# Nanobody mutations against a DYRK2-like kinase

The target is dual specificity tyrosine-phosphorylation-regulated kinase 2-like from lampreys (Petromyzontidae), possibly a single domain of it.

Target sequence: MAKELQGRASDERYGVIRVLDTFQFRGHNCLVVELLKRSLKDVVRKGSAGRIYPRRLREYTGAILDFLLYAKGRGVVHADIKPDNILLTADGKVRVNDFGCSFYLKYKTQTVGGTLPYMAPELLLGYRVTCAVDMWALGCTVAELATGKVLFNSQTYKDHLHRCIEMGSETPDDA

Starting nanobody, numbered sequentially along the chain: DVQLVESGGGLVQPGGSLRLSCAASESLLYYYRMAWYRQGPGEQRELVAVIINPRITEYADSVKGRFTISRDNAKNMVYLLMSNLRPEDTAVYYCNRNPDAPWGQGTQVTVSS

Folding the sequences together gives this model.
Amino acid sequence: MAKELQGRASDERYGVIRVLDTFQFRGHNCLVVELLKRSLKDVVRKGSAGRIYPRRLREYTGAILDFLLYAKGRGVVHADIKPDNILLTADGKVRVNDFGCSFYLKYKTQTVGGTLPYMAPELLLGYRVTCAVDMWALGCTVAELATGKVLFNSQTYKDHLHRCIEMGSETPDDA
Amino acid sequence: DVQLVESGGGLVQPGGSLRLSCAASESLLYYYRMAWYRQGPGEQRELVAVIINPRITEYADSVKGRFTISRDNAKNMVYLLMSNLRPEDTAVYYCNRNPDAPWGQGTQVTVSS
Repeated sequence: MAKELQGRASDERYGVIRVLDTFQFRGHNCLVVELLKRSLKDVVRKGSAGRIYPRRLREYTGAILDFLLYAKGRGVVHADIKPDNILLTADGKVRVNDFGCSFYLKYKTQTVGGTLPYMAPELLLGYRVTCAVDMWALGCTVAELATGKVLFNSQTYKDHLHRCIEMGSETPDDA
Repeated sequence: DVQLVESGGGLVQPGGSLRLSCAASESLLYYYRMAWYRQGPGEQRELVAVIINPRITEYADSVKGRFTISRDNAKNMVYLLMSNLRPEDTAVYYCNRNPDAPWGQGTQVTVSS
């Protein structure tokens, strides 16, 4: 998945983790990937501020959006966007990791997964998965990075669904 | 549209076990939520168990600890393992992704001595 998204060298701007080599060793398929420093979850947890301030957060959000637009254009759903899966390189560039839940909408090659606090409400209502689920998860991710706290720290799917619906009904655009 | 066929029901004594199966006509990979429902004689259909993924399941209080929902997306199957069955578990059991989607015929479970 990640290697398939990588494309040409100019596509590295879209924050796909770079696969440097592949090989078999003693019957196991192995990947060589670029060195990554830490996740955005770690930045928030280990940082003195406990959150990411607006200028830096805007930069990271933009990079993740570039990734999502690129992935959507190629028909790919990541399906597990969260702070733990957004990594930084040594020079501070954003990389989206963990394609274990990812799939092509056209070919359906991956399992159904994800992490409850970041799940879009339509998934819990039994509707078909679309690329929109990654945008919902990004919103939850940005809110968490901005505040240092999980936006929907839900314990059950019903609790999560209720919180998501209540949040949507309170949007400023309703005014 | 996904067509669902329930099977595995039957007559069983109290304390017995059954495994219900739900076969889907199309891939279940597009649908996170799958659930089992049941309808007893003269009763409304009620939710029994929900699975979102292997780590997120929920059960009606009346079946917690006795029933286990699972799914096999490669085989397009959803399962309900029922153990320590009681007469009040007697019902027609259905699987579905949500109440607004088309229902199958269900499978009858009868718990009786």

All structures and outcomes here are computed predictions, and no binding has been measured.

Variant 1. What does Y32R/I52T, in CDR1 and CDR2, do? Prediction: it scores far below the starting design, which remains the running best. Tyr32 lay against target Val112, Met119, Leu123 and Val129, and Ile52 against Met119, Leu124 and Tyr157. No reliable pose emerges, perhaps because charged and polar replacements suit this hydrophobic patch poorly.

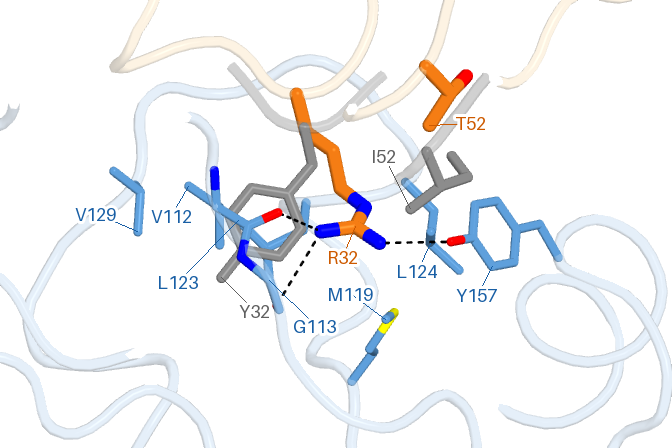
Y32R/I52T with target Met119, Leu123, Leu124 and Tyr157; old side chains are gray, new ones orange and target residues blue. Each close-up shows one of several predicted models, with close polar atoms joined by dashes; some don't hold up in repeat predictions, and the text doesn't count them.

Variant 2. How does R55E/R97H, in CDR2 and CDR3, fare? Prediction: it scores above the start and becomes the running best. Glu55 loses arginine's hydrogen bond to the target's Gly114 backbone, while His97 makes one to the Gly126 backbone, which Arg97 only grazed. Binder Glu26 and Glu58 gain salt bridges to target Arg128 and Lys158. Less positive charge may suit these basic residues, though neither mutation is tested alone.

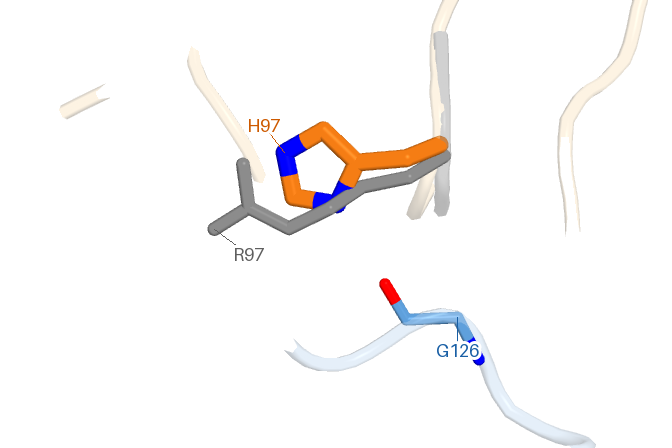
R97H with target Gly126.

Variant 3. What follows from Y30D in CDR1? Prediction: the variant scores far below the running best, with no dependable pose, and is dropped. Tyr30 rested on target Arg128 and made a backbone-to-backbone hydrogen bond with Val129. Aspartate could in principle pair with the arginine, so the result suggests that tyrosine's broad packing surface matters more than complementary charge.

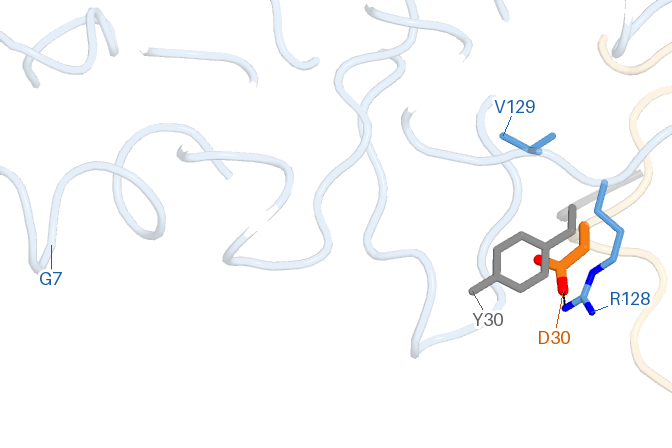
Y30D with target Arg128 and Val129.

Variant 4. And Y31S/I56V, in CDR1 and CDR2? Prediction: this pair also scores far below the running best and is set aside. Tyr31 leaned on target Arg128 and Ile56 on Tyr157. Both replacements are smaller, and reduced packing may be why the complex cannot be placed with confidence.

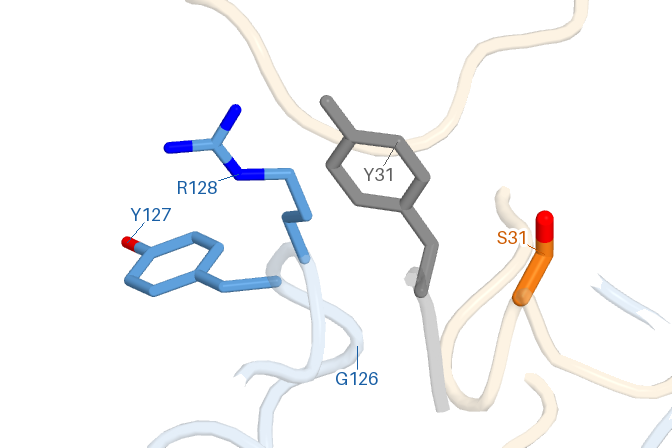
Y31S with target Tyr127 and Arg128.

Variant 5. What happens with N53G/P54I in CDR2? Prediction: it scores about level with the running best, which stays. Gly53 gives up asparagine's contact with target Val112, while Ile54 settles against that valine, which proline only brushed. One contact may compensate for the other.

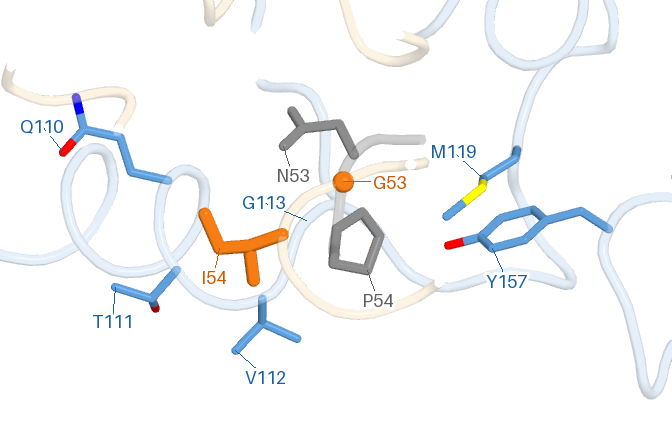
N53G/P54I with target Thr111 and Val112.

Variant 6. Where does L29R/Y30N, in CDR1, land? Prediction: it scores far below the running best and is not kept. Leu29 only skimmed target Thr109 and Val129, whereas Tyr30 lay on Arg128. The pose becomes uncertain, which fits the loss of the ring in variant 3, although Arg29 may contribute.

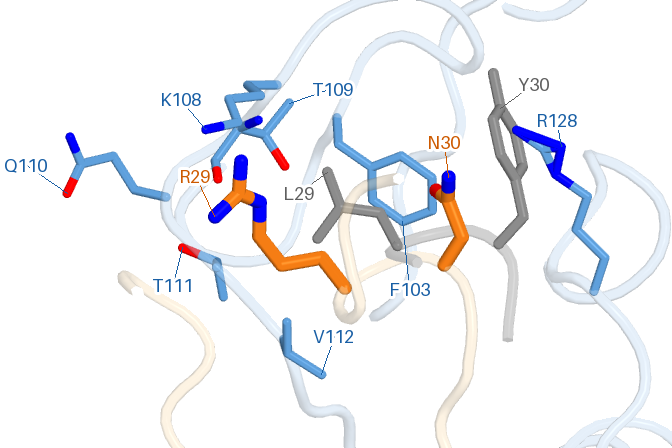
L29R/Y30N with target Lys108, Thr109 and Arg128.

Variant 7. What is the effect of Y31N/Y32W in CDR1? Prediction: scoring far below the running best, it is discarded. Tyr31 covered target Arg128, and Tyr32 met Met119, Leu123 and Val129. No convincing pose remains; asparagine may offer too little surface, or tryptophan too much bulk.

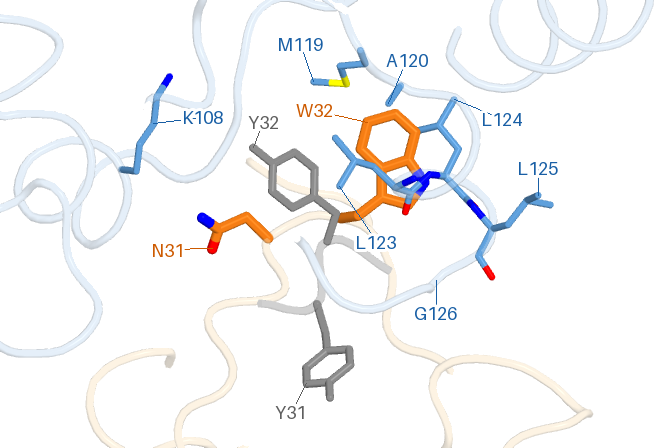
Y31N/Y32W with target Met119, Leu123 and Gly126.

Variant 8. How does CDR1 respond to E26V/Y32P/R33I? Prediction: the variant scores far below the running best, which is unchanged. Glu26 paired with target Arg128, Tyr32 sat on the patch around Leu123, and Arg33 lay along Leu125 and Gly126. Valine cannot form a salt bridge and proline constrains the backbone, but the lack of a reliable pose cannot be traced to one mutation.

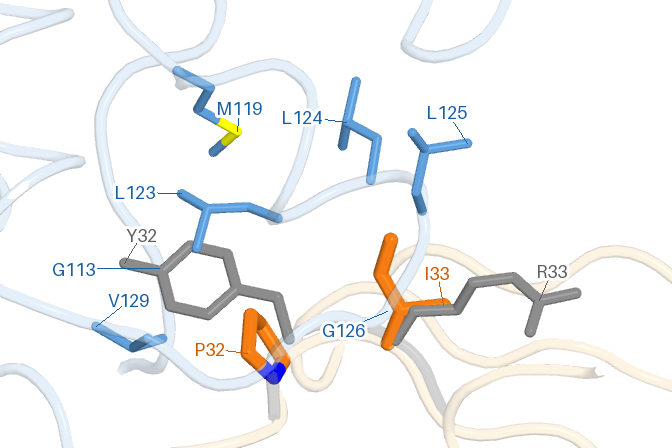
Y32P/R33I with target Met119, Leu123, Leu125 and Gly126.

Variant 9. What about L29T/P54D/N98W, one in each CDR? Prediction: it scores far below the running best, has no trustworthy pose and is dropped. Leu29 and Pro54 touched the target only lightly, but Asn98 hydrogen-bonded to the target's Leu125 backbone and lay against Tyr127. A bulky tryptophan there is one plausible cause.

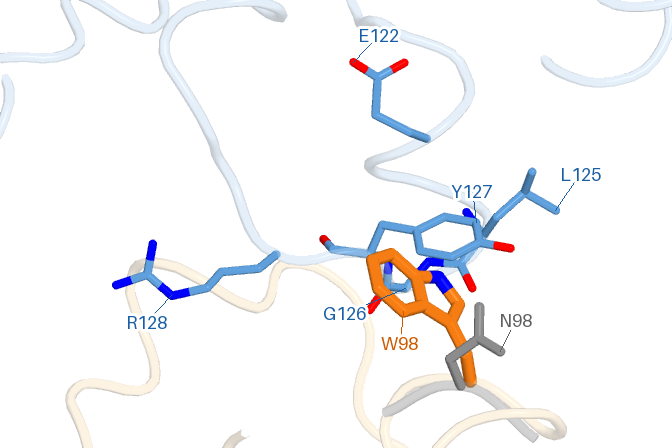
N98W with target Leu125, Gly126 and Tyr127.

Variant 10. What comes of Y32M/P54G/E58D, in CDR1 and CDR2? Prediction: it scores above the running best and replaces it. Met32 keeps tyrosine's contacts with target Met119 and Leu123 but not Val129. Gly54 makes no lasting contact, and Asp58 only grazes target Lys158, where glutamate had a salt bridge. Binder Glu55 takes over from Ile56 against target Tyr157. Flexible methionine may fit the hydrophobic patch well, but the contacts do not explain the gain.

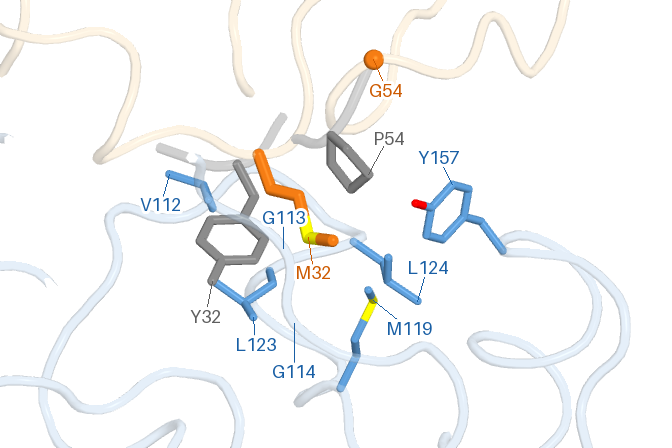
Y32M/P54G with target Val112, Met119 and Leu123.

Variant 11. How does Y30F/I52K, in CDR1 and CDR2, compare? Prediction: it scores far below the new running best and is not carried forward. Tyr30 lay on target Arg128, and Ile52 on Leu124 and Tyr157. Phenylalanine lacks tyrosine's hydroxyl, and lysine brings charge to a nonpolar contact. Either could leave the pose unresolved, as it is here.

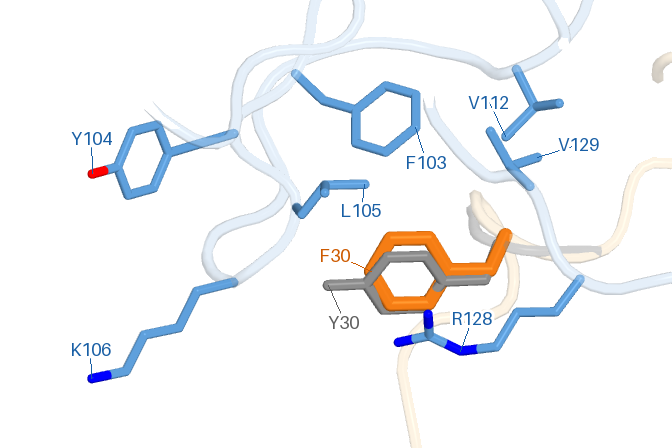
Y30F with target Leu105, Arg128 and Val129.

Variant 12. What does Y31R/I52W/H97K do across the three CDRs? Prediction: the trio scores far below the running best and is set aside. Tyr31 contacted target Arg128, Ile52 met Leu124 and Tyr157, and His97 bonded to the Gly126 backbone. Added positive charge near Arg128, or crowding by Trp52, could explain why no firm pose is found.

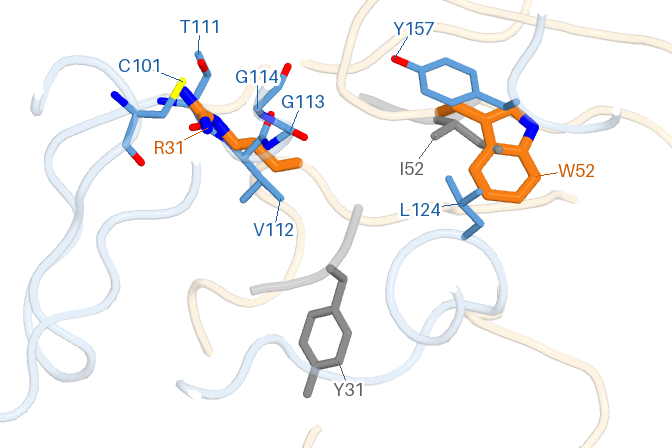
Y31R/I52W with target Val112, Leu124 and Tyr157.

Variant 13. And L29F/M32F/H97R, in CDR1 and CDR3? Prediction: again the variant scores far below the running best and is dropped. Leu29 lay against target Lys108 and Val112, Met32 against Met119 and Leu123, and His97 bonded to Gly126. The pose is now unreliable. The starting design accommodates both Arg97 and a ring at 32, so Phe29 or the combination may be responsible.

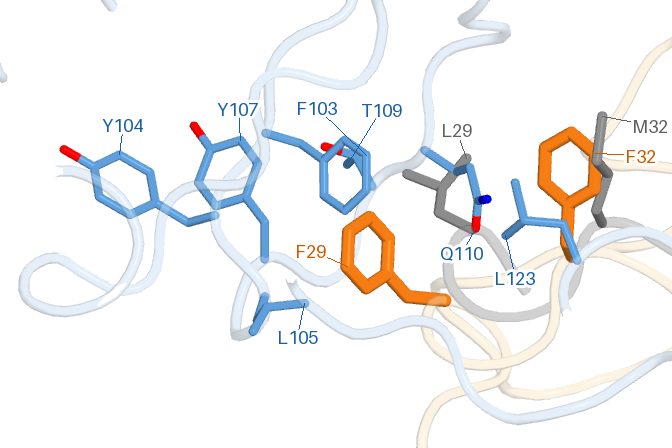
L29F/M32F with target Leu105, Thr109 and Leu123.

Variant 14. How does Y30E/Y31L/E55V, in CDR1 and CDR2, turn out? Prediction: it scores far below the running best, which stands. Both tyrosines rested on target Arg128, and Glu55 on Tyr157. No credible pose forms, consistent with a need for rings that can lie against the arginine.

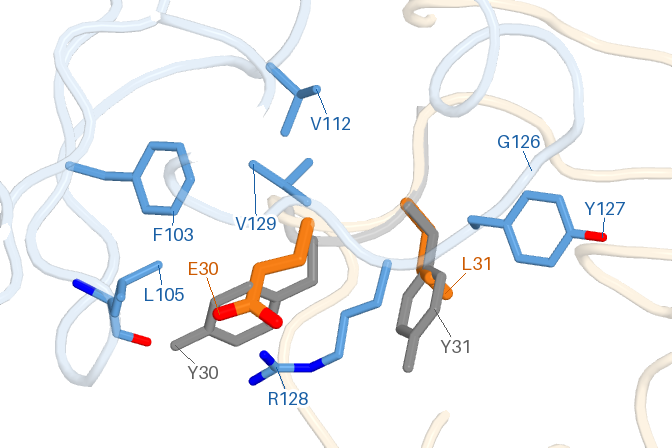
Y30E/Y31L with target Tyr127, Arg128 and Val129.

Variant 15. What results from E55Y/H97N/D100L, in CDR2 and CDR3? Prediction: it scores roughly even with the running best and is not adopted. Tyr55 loses glutamate's contact with target Tyr157, Asn97 preserves the hydrogen bond to Gly126, and Leu100, like aspartate, only brushes Tyr127. Binder Leu29 and Tyr30 gain packing while Asn53 and Asn98 lose hydrogen bonds to the target backbone, changes that may cancel.

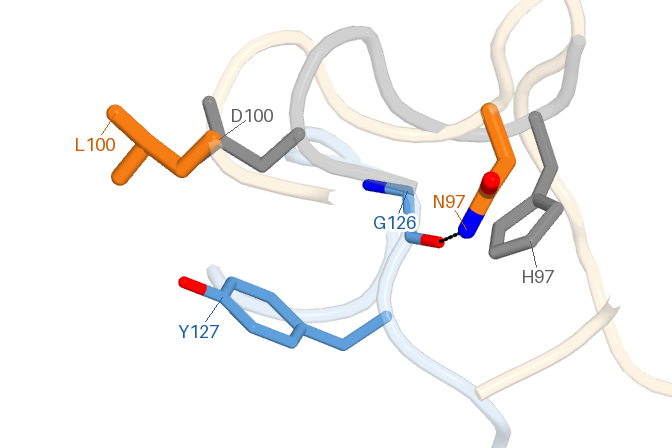
H97N/D100L with target Gly126 and Tyr127.

Variant 16. What does L28Y/L29G do in CDR1? Prediction: it scores below the running best and is dropped. Position 28 makes no steady contact either way. Leu29 pressed against target Lys108 and Val112, whereas Gly29 merely skims that loop. Binder Tyr30 gains contacts, but Asn53 and Glu55 lose theirs. Removing the leucine side chain is a likely cost.

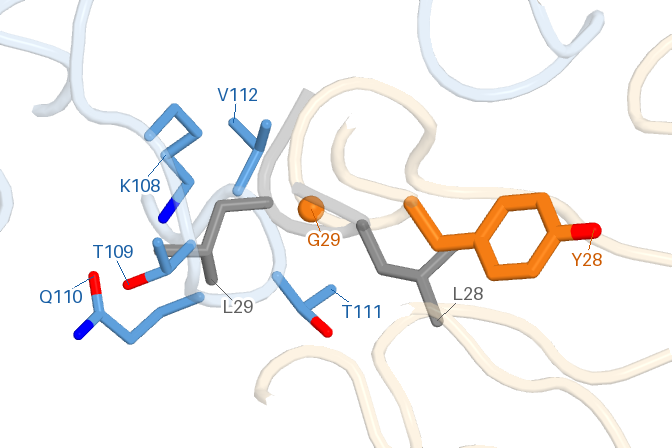
L28Y/L29G with the target loop from Lys108 to Val112.

Variant 17. What is the effect of T57V in CDR2? Prediction: it scores far above the running best and takes its place. Valine swaps threonine's hydroxyl for a methyl group and touches target Tyr157 more lightly. Binder Leu29 gains contact with target Thr109, and Tyr30 with Lys108 and Val129. Those gains also appear in variant 15 without benefit, so the contacts leave the improvement largely unexplained.

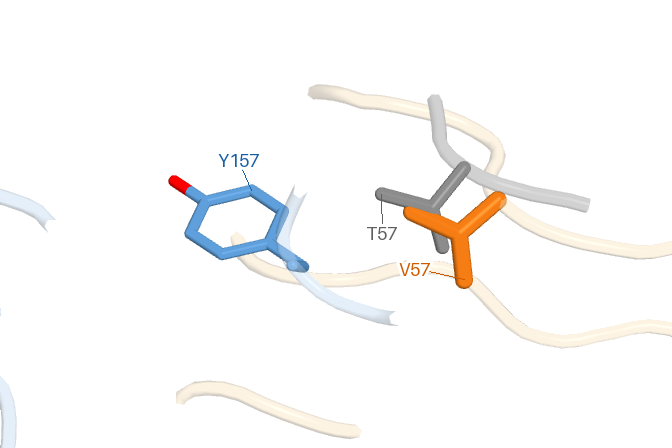
T57V with target Tyr157.

Variant 18. How does N98I in CDR3 fare? Prediction: it scores below the running best and is not kept. Ile98 still meets target Tyr127 but loses asparagine's contact with Gly126 and its hydrogen bond to the Leu125 backbone. A small polar side chain appears better suited to this stretch of backbone.

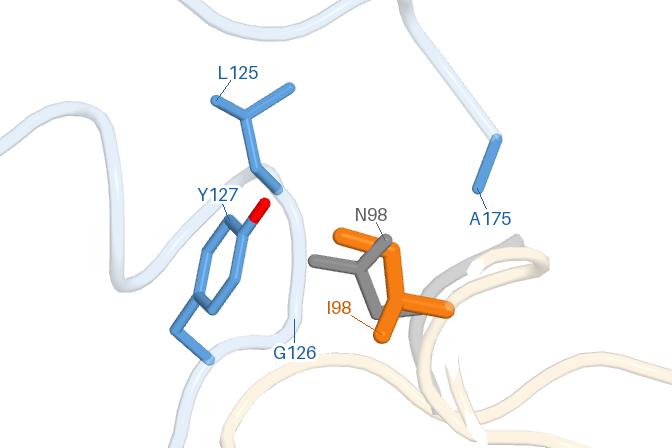
N98I with target Leu125, Gly126 and Tyr127.

The overall best is variant 17, carrying Y32M/P54G/R55E/T57V/E58D/R97H. It scores far above the starting design, and its interface is predicted with confidence.

Final sequence: DVQLVESGGGLVQPGGSLRLSCAASESLLYYMRMAWYRQGPGEQRELVAVIINGEIVDYADSVKGRFTISRDNAKNMVYLLMSNLRPEDTAVYYCNHNPDAPWGQGTQVTVSS

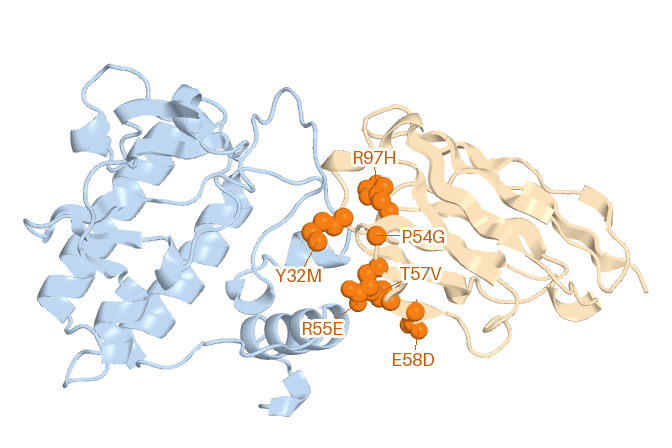
The final complex, with the target pale blue, the binder pale orange and side chains that differ from the start as orange spheres.

For this target, the predictions favor a binder with tyrosines at 30 and 31 against target Arg128, and leucine at 29 along the loop from Lys108 to Thr111. They favor moderately sized hydrophobic side chains, Met32 and Ile52, on the patch formed by target Met119, Leu123, Leu124 and Tyr157. Valine at 57 is the one improvement isolated to a single mutation.

Polar binder residues complete the modelled interface. His97 and Asn98 hydrogen-bond to the target backbone at Gly126 and Leu125, and Asn53 to that of Val112. Arg33 lies along target Leu124 to Gly126, while acidic Glu26 and Asp58 pair with target Arg128 and Lys158.

The clearest mutations to avoid are aspartate at 30 and isoleucine at 98, each tested alone. The predictions also disfavor other replacements of Tyr30 or Tyr31, charge or tryptophan at 32 or 52, and glycine at 29, though that evidence comes only from combined mutations.